Variants of a minibinder against thioredoxin

The target is thioredoxin from Mammaliicoccus.

Target sequence: MKIIDSFDKLNEKIDAHAFTLIYVSSENCSVCKADHPIVQKMTEDYQIPAYEIVADQVPEAVGQLNLFTSPVVLLYYNQKEVHRQARIIDFDELQYRIEQITNL

Starting binder sequence: NMFKDRFRLAFGDFQNYLRENGYGDLVDDEDDDVEEDISLREFNKFFFNREVALMTDPEERRRFIRRLFKLFRKFYRRVLAQ

A model of the two together, with the target as the first chain:
Amino acid sequence: MKIIDSFDKLNEKIDAHAFTLIYVSSENCSVCKADHPIVQKMTEDYQIPAYEIVADQVPEAVGQLNLFTSPVVLLYYNQKEVHRQARIIDFDELQYRIEQITNL
Amino acid sequence: NMFKDRFRLAFGDFQNYLRENGYGDLVDDEDDDVEEDISLREFNKFFFNREVALMTDPEERRRFIRRLFKLFRKFYRRVLAQ
Repeated sequence: MKIIDSFDKLNEKIDAHAFTLIYVSSENCSVCKADHPIVQKMTEDYQIPAYEIVADQVPEAVGQLNLFTSPVVLLYYNQKEVHRQARIIDFDELQYRIEQITNL
Repeated sequence: NMFKDRFRLAFGDFQNYLRENGYGDLVDDEDDDVEEDISLREFNKFFFNREVALMTDPEERRRFIRRLFKLFRKFYRRVLAQ
């Protein structure tokens, strides 16, 4: 996943695509490192534009999106947040939501 | 198994967070006085609670963190038992 280093760039990516996944990680997060390849593979399998924010590096995004823990996964459809999970990601539920949206 | 391994990492990260932020005594507290049974989705919602970030009363914040940790531990133990 490409790392985005500002909230403005994040919004540009969300605006540029009909369907986007945002992965929010932080420094010193063991589960973030373990979950990253799982998220990456899922976005590749479904061909979803996906971007990463390292929360420590983008404090405006933390405040604007209420990102007070990590990891976080967000799904945006038509520039609206339609799904989010935090800390313990249920990948079966995430896959189900992605399939619902991609099969519209 | 991979889900249990990831869960172990997430719980360990939270324990470390508590130790580093002055809540280490809560990590060592074996009392389990939380009787609620919650889903992963309901548990996830606790982490988006902006009110926790804005709490100014240390005793109120400590009570919330204590409850959150005990819910996390109960859910963690339930997952390990499966």

All structures here are predictions, and every effect on binding is computed from them rather than measured.

1. What does F43L, in binder helix 3, do to the starting design? It is expected to enhance affinity greatly, and this variant becomes the baseline, the design that receives subsequent edits. Phe43 rests against target Ile88, whereas Leu43 only grazes it. Binder Phe47 gains contact with target Phe68 and Ala86, and binder Arg50 forms a salt bridge with target Glu81, though some other contacts lapse. The smaller side chain may let its neighbors settle better.

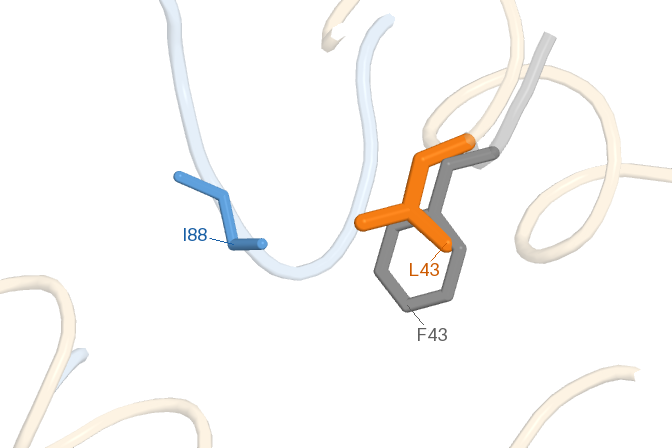
F43L beside target Ile88, with the old side chain gray, the new one orange and target residues blue. Dashes in these pictures mark polar contacts in a single prediction; some don't hold up in repeat predictions, and the text doesn't count them.

2. How does the binder fare with L40M, R41L and F47A, all in helix 3? It is predicted to bind far worse, so the baseline stays. Leu40's packing against target Ile88 and Asp90 disappears, as do Arg41's salt bridge to target Glu93 and Phe47's contacts with target Phe68, Thr69, Ala86 and Arg87. The binder also shifts position, and no single edit can be blamed.

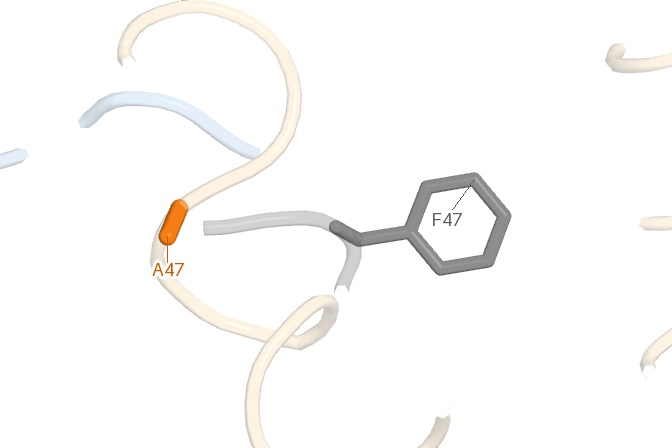
F47A, with the old binder superimposed on the new pose and no target residue near enough to draw.

3. What follows from F72I in helix 5? The edit is predicted to destabilize the complex severely and is dropped. Phe72 lies against target Arg87 and Ile88, while with Ile72 the binder cannot be placed reliably. A branched aliphatic side chain probably cannot replace the ring's broad face.

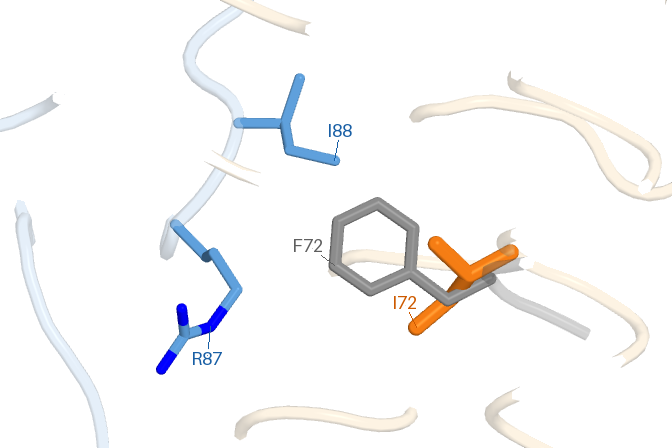
F72I near target Arg87 and Ile88.

4. How does R6M in helix 1 compare with the baseline? It is expected to reduce affinity sharply. Arg6 forms a salt bridge with target Asp35, hydrogen-bonds to the backbone of target Ile89 and leans on target Phe91. Methionine is long but supplies neither the charge nor the hydrogen-bond donors, which may be why the variant has no dependable binding geometry.

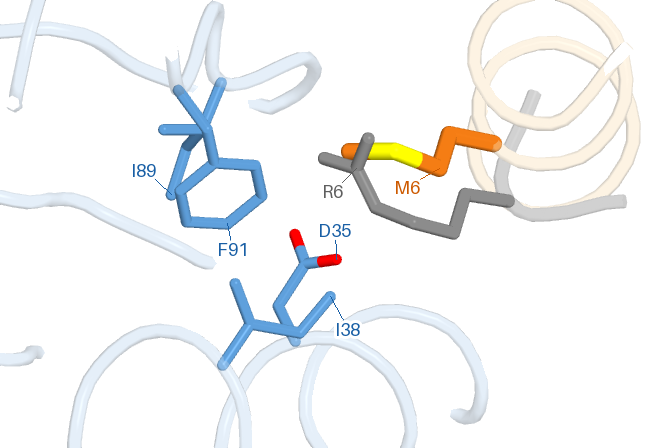
R6M among target Asp35, Ile38, Ile89 and Phe91.

5. What happens when V52F in helix 4 joins L68Y and F72R in helix 5? Predicted binding is much worse, and the binder's placement is uncertain. In the baseline, binder Val52 and Leu68 both touch target Phe68, and binder Phe72 covers target Arg87 and Ile88. Crowding at the first site or charge repulsion at the second could be responsible.

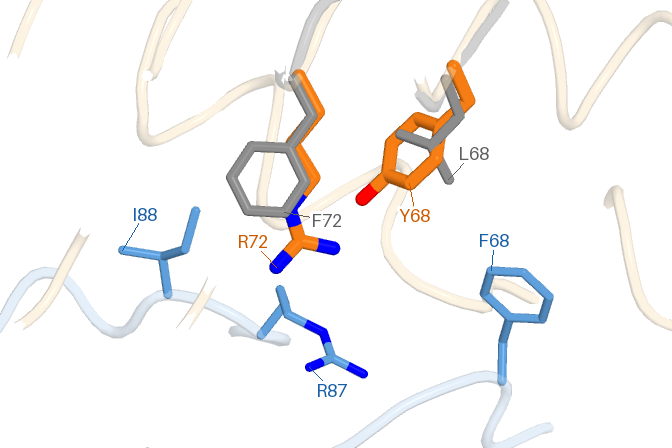
F72R and L68Y, overlaid on the baseline pose, with target Phe68, Arg87 and Ile88.

6. Do R41K, N44Y and F48N in helix 3 change the prediction? Expected affinity is about the same, and the baseline stands. Lys41 loses the salt bridge to target Glu93. Tyr44 exchanges hydrogen bonds to the backbone of target Ala86 and Ile88 for packing against target Ile88 and Asp90, while Asn48 takes up a bond to that Ala86 backbone. Gains and losses may cancel.

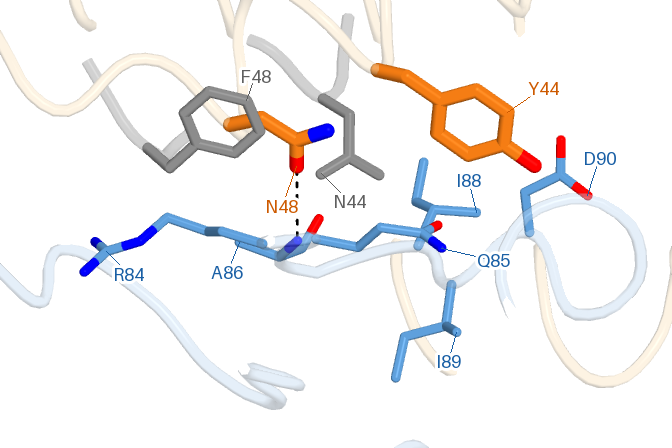
N44Y and F48N with target Arg84, Gln85, Ala86, Ile88, Ile89 and Asp90.

7. What is the effect of R6K, R41I and L54F, in helices 1, 3 and 4? Together they are predicted to destabilize the complex greatly, leaving no trustworthy arrangement. Lys6 keeps the charge but may not reach both target Asp35 and Ile89 as arginine does, and Ile41 cannot pair with target Glu93. Leu54 only brushes target Asn66 in the baseline. Each edit's share is unresolved.

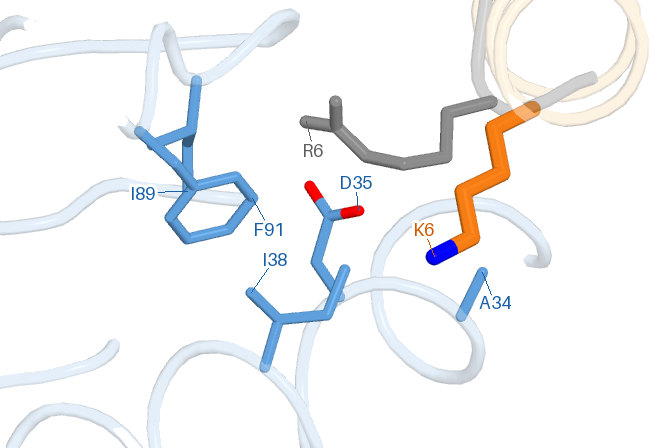
R6K, overlaid on the baseline pose, with target Ala34, Asp35, Ile38, Ile89 and Phe91.

8. Where does F72L in helix 5 rank? This variant is predicted to bind worse than the baseline, though the drop is smaller than with isoleucine. Leu72 loses the ring's contact with target Arg87 and scarcely reaches target Ile88, and binder Arg50 loses its salt bridge. Hydrophobicity alone seems insufficient here.

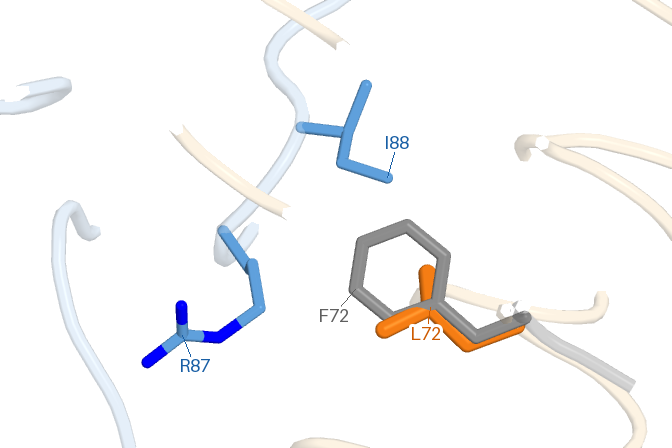
F72L beside target Arg87 and Ile88.

9. How do D13Y in helix 1 and N44Y and F47L in helix 3 perform? They are expected to reduce affinity greatly, and no reliable complex emerges. In the baseline, Asp13 hydrogen-bonds to target Ser30 and the backbone of Ser30 and Val31, where a helix begins and a carboxylate is well suited. Tyrosine probably cannot copy this, but Asn44's backbone bonds and Phe47's broad packing are also at stake.

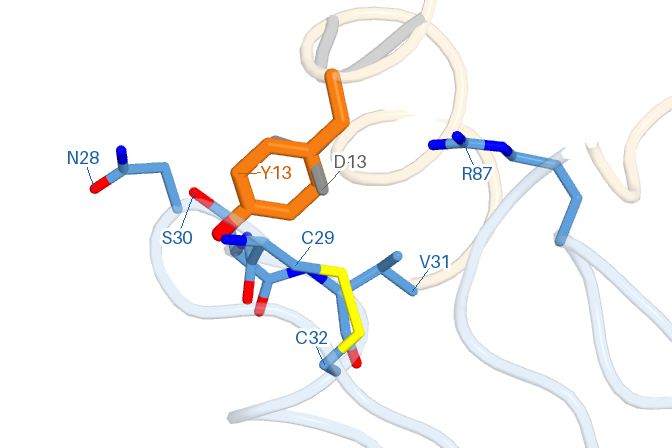
D13Y, overlaid on the baseline pose, with target Asn28 through Cys32 and Arg87.

10. Does M2V, at the start of helix 1, matter? Predicted binding is essentially unchanged, and the edit is not kept. Met2 touches target Ile38, while the shorter Val2 makes no lasting contact, suggesting that this interaction contributes little.

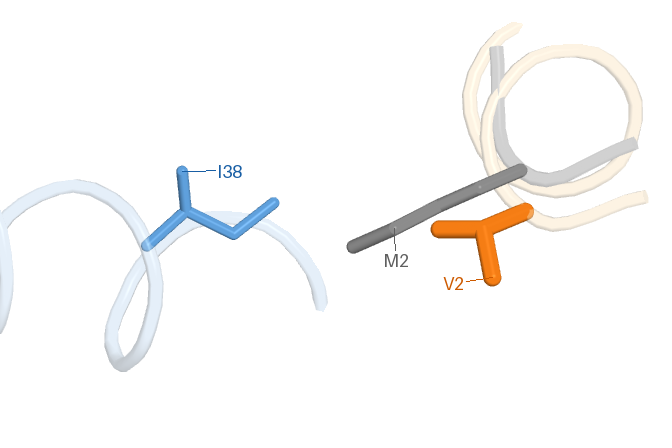
M2V near target Ile38.

11. What comes of A10L, F48I and I65M, in helices 1, 3 and 5? The complex is predicted to be far less stable, with its geometry in doubt. In the baseline, Ala10 meets target Val31, Phe48 lies along target Arg84 to Ala86, and Ile65 touches target Phe68. Leucine may overfill alanine's space, but the other edits could matter as much.

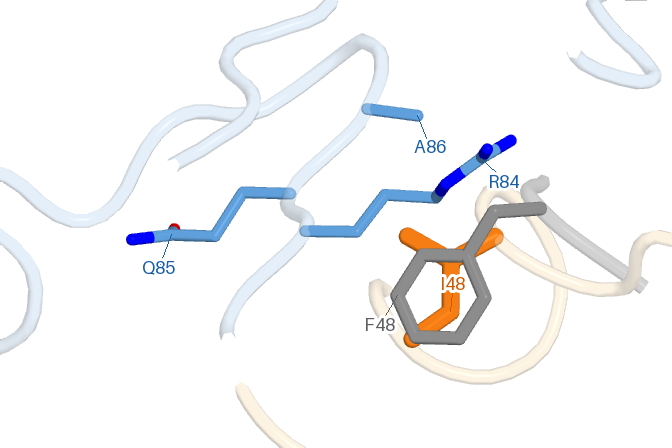
F48I alongside target Arg84, Gln85 and Ala86.

12. How does the binder respond to V52A in helix 4? Expected affinity holds about level, so the baseline remains. Ala52 gives up valine's contact with target Phe68, binder Phe47 also leaves that ring, and binder Arg50 loses its salt bridge. The contacts do not explain why these losses cost so little.

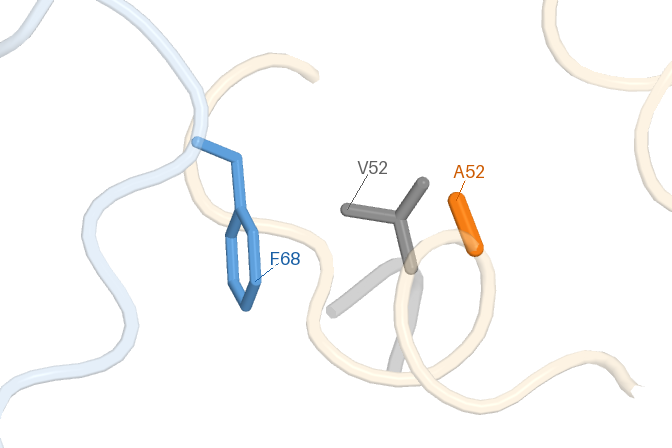
V52A near target Phe68.

13. What does R50P do in helix 4? It is predicted to destabilize the complex. Arg50 touches target Asn66 and pairs with target Glu81, despite the like charge of target Arg84 nearby. Pro50 makes no persistent contact and may also distort the helix. Since variant 12 loses the same salt bridge with little effect, that loss is unlikely to be the whole cause.

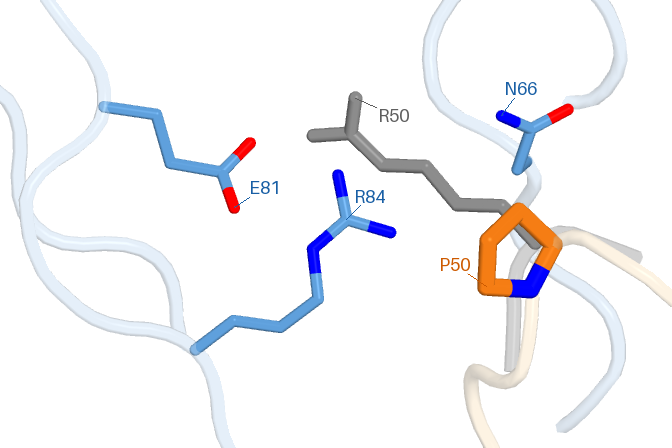
R50P with target Asn66, Glu81 and Arg84.

14. What follows from F48A in helix 3? The edit is predicted to stabilize the complex greatly and enters the baseline. Ala48 still meets target Arg84 and Gln85, though no longer Ala86. Binder Asn44 gains a hydrogen bond to target Gln85, and binder Leu43 and Phe47 now press against target Ile88. Removing the ring plausibly lets the helix sit more snugly along this target strand.

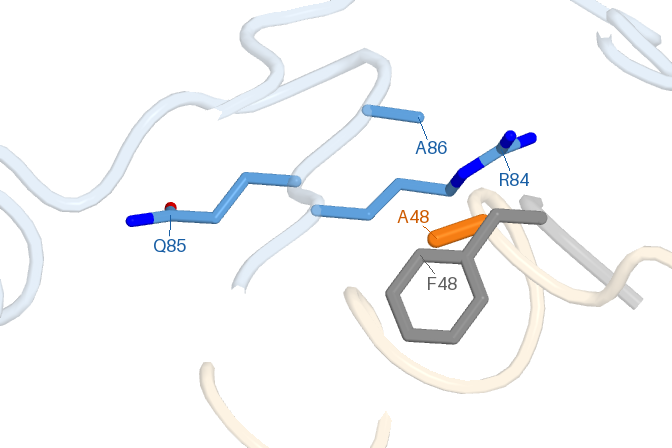
F48A alongside target Arg84, Gln85 and Ala86.

15. How do F7V, F46L and I65F, in helices 1, 3 and 5, fare? The variant is predicted to bind better and becomes the baseline. Val7 retains contact with target Ile88, Phe65 stays against target Phe68, and Leu46 newly grazes that ring. Binder Phe75 gains packing against target Ile88 as binder Leu43 and Phe47 lose theirs. The hydrophobic face may fit better overall, but no edit earns individual credit.

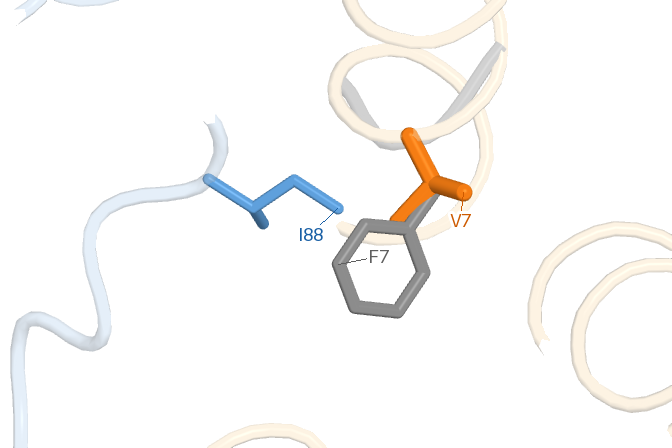
F7V beside target Ile88.

16. What happens with A48Y in helix 3 plus F65I and F72Y in helix 5? The set is expected to reduce affinity sharply and is dropped. Tyr48 hydrogen-bonds to target Glu81 but leaves target Gln85, Ile65 only skims target Phe68, and Tyr72 keeps the contacts with target Arg87 and Ile88. Renewed bulk at position 48 or a buried hydroxyl at 72 may be costly, though the contacts hardly explain so large a fall.

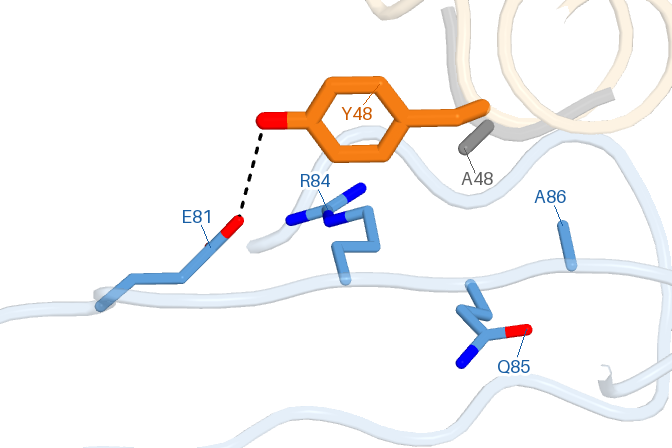
A48Y with target Glu81, Arg84, Gln85 and Ala86.

17. Where do Y17I, A53L and F72Q, in helices 1, 4 and 5, leave the binder? It is predicted to bind far worse. Position 17 trades a faint contact with target Phe68 for one with target Arg87, and Leu53 touches target Asn66 as alanine does. Gln72 hardly reaches target Arg87 and Ile88. Losing the ring is the likeliest cause, given variants 3 and 8.

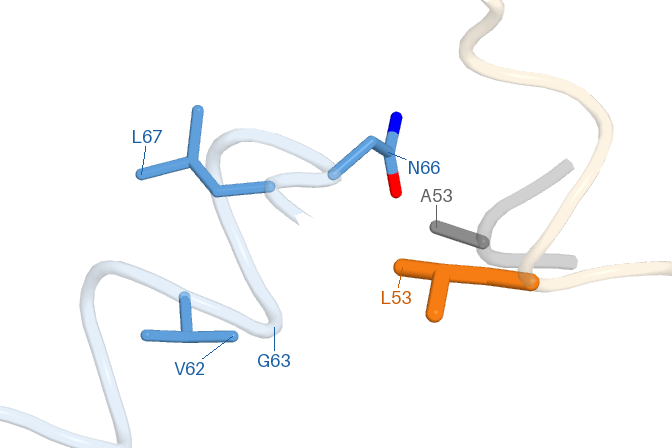
A53L among target Val62, Gly63, Asn66 and Leu67.

18. What do R6K and L9K in helix 1 do together with F47E in helix 3? They are predicted to destabilize the complex severely. Lys6 keeps the salt bridge to target Asp35 but loses target Ile89 and Phe91, and Lys9 loses target Val31. Glu47 pairs with target Arg87 but leaves target Phe68 and Thr69. Charge pairing apparently cannot repay the lost packing and backbone bond.

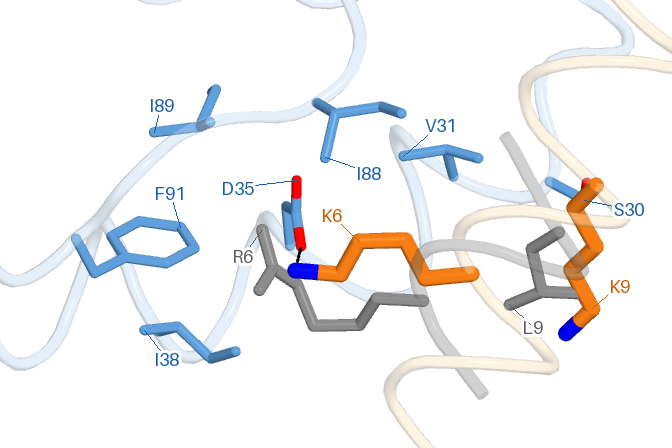
R6K and L9K with target Ser30, Val31, Asp35, Ile38, Ile88, Ile89 and Phe91.

The best design overall is variant 15, which carries F7V, F43L, F46L, F48A and I65F. It is predicted to bind far better than the starting design, with a confidently modelled interface.

Final binder sequence: NMFKDRVRLAFGDFQNYLRENGYGDLVDDEDDDVEEDISLRELNKLFANREVALMTDPEERRRFFRRLFKLFRKFYRRVLAQ

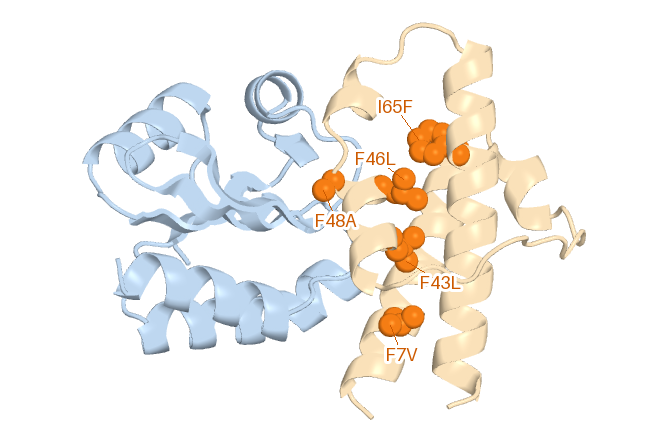
The whole final complex, with the target pale blue, the binder pale orange and side chains that differ from the start as orange spheres.

The predictions favor a binder with arginine at position 6, engaging target Asp35, Ile89 and Phe91, and phenylalanine at 72, covering target Arg87 and Ile88. Single edits also support leucine over phenylalanine at 43, a small alanine at 48 and arginine over proline at 50. With less certainty, combined edits point to binder Asp13 for hydrogen bonds to target Ser30 and Val31, a small binder Ala10 beside it, and binder Phe47 for broad aromatic packing. Nonpolar side chains around target Phe68 and Ile88, and bonds from binder Asn44 to the target backbone, round out the favored interface, while binder positions 2 and 52 tolerate trimming. The predictions argue against losing the ring at 72, replacing Arg6, restoring a bulky ring at 48, or trading broad packing for a salt bridge.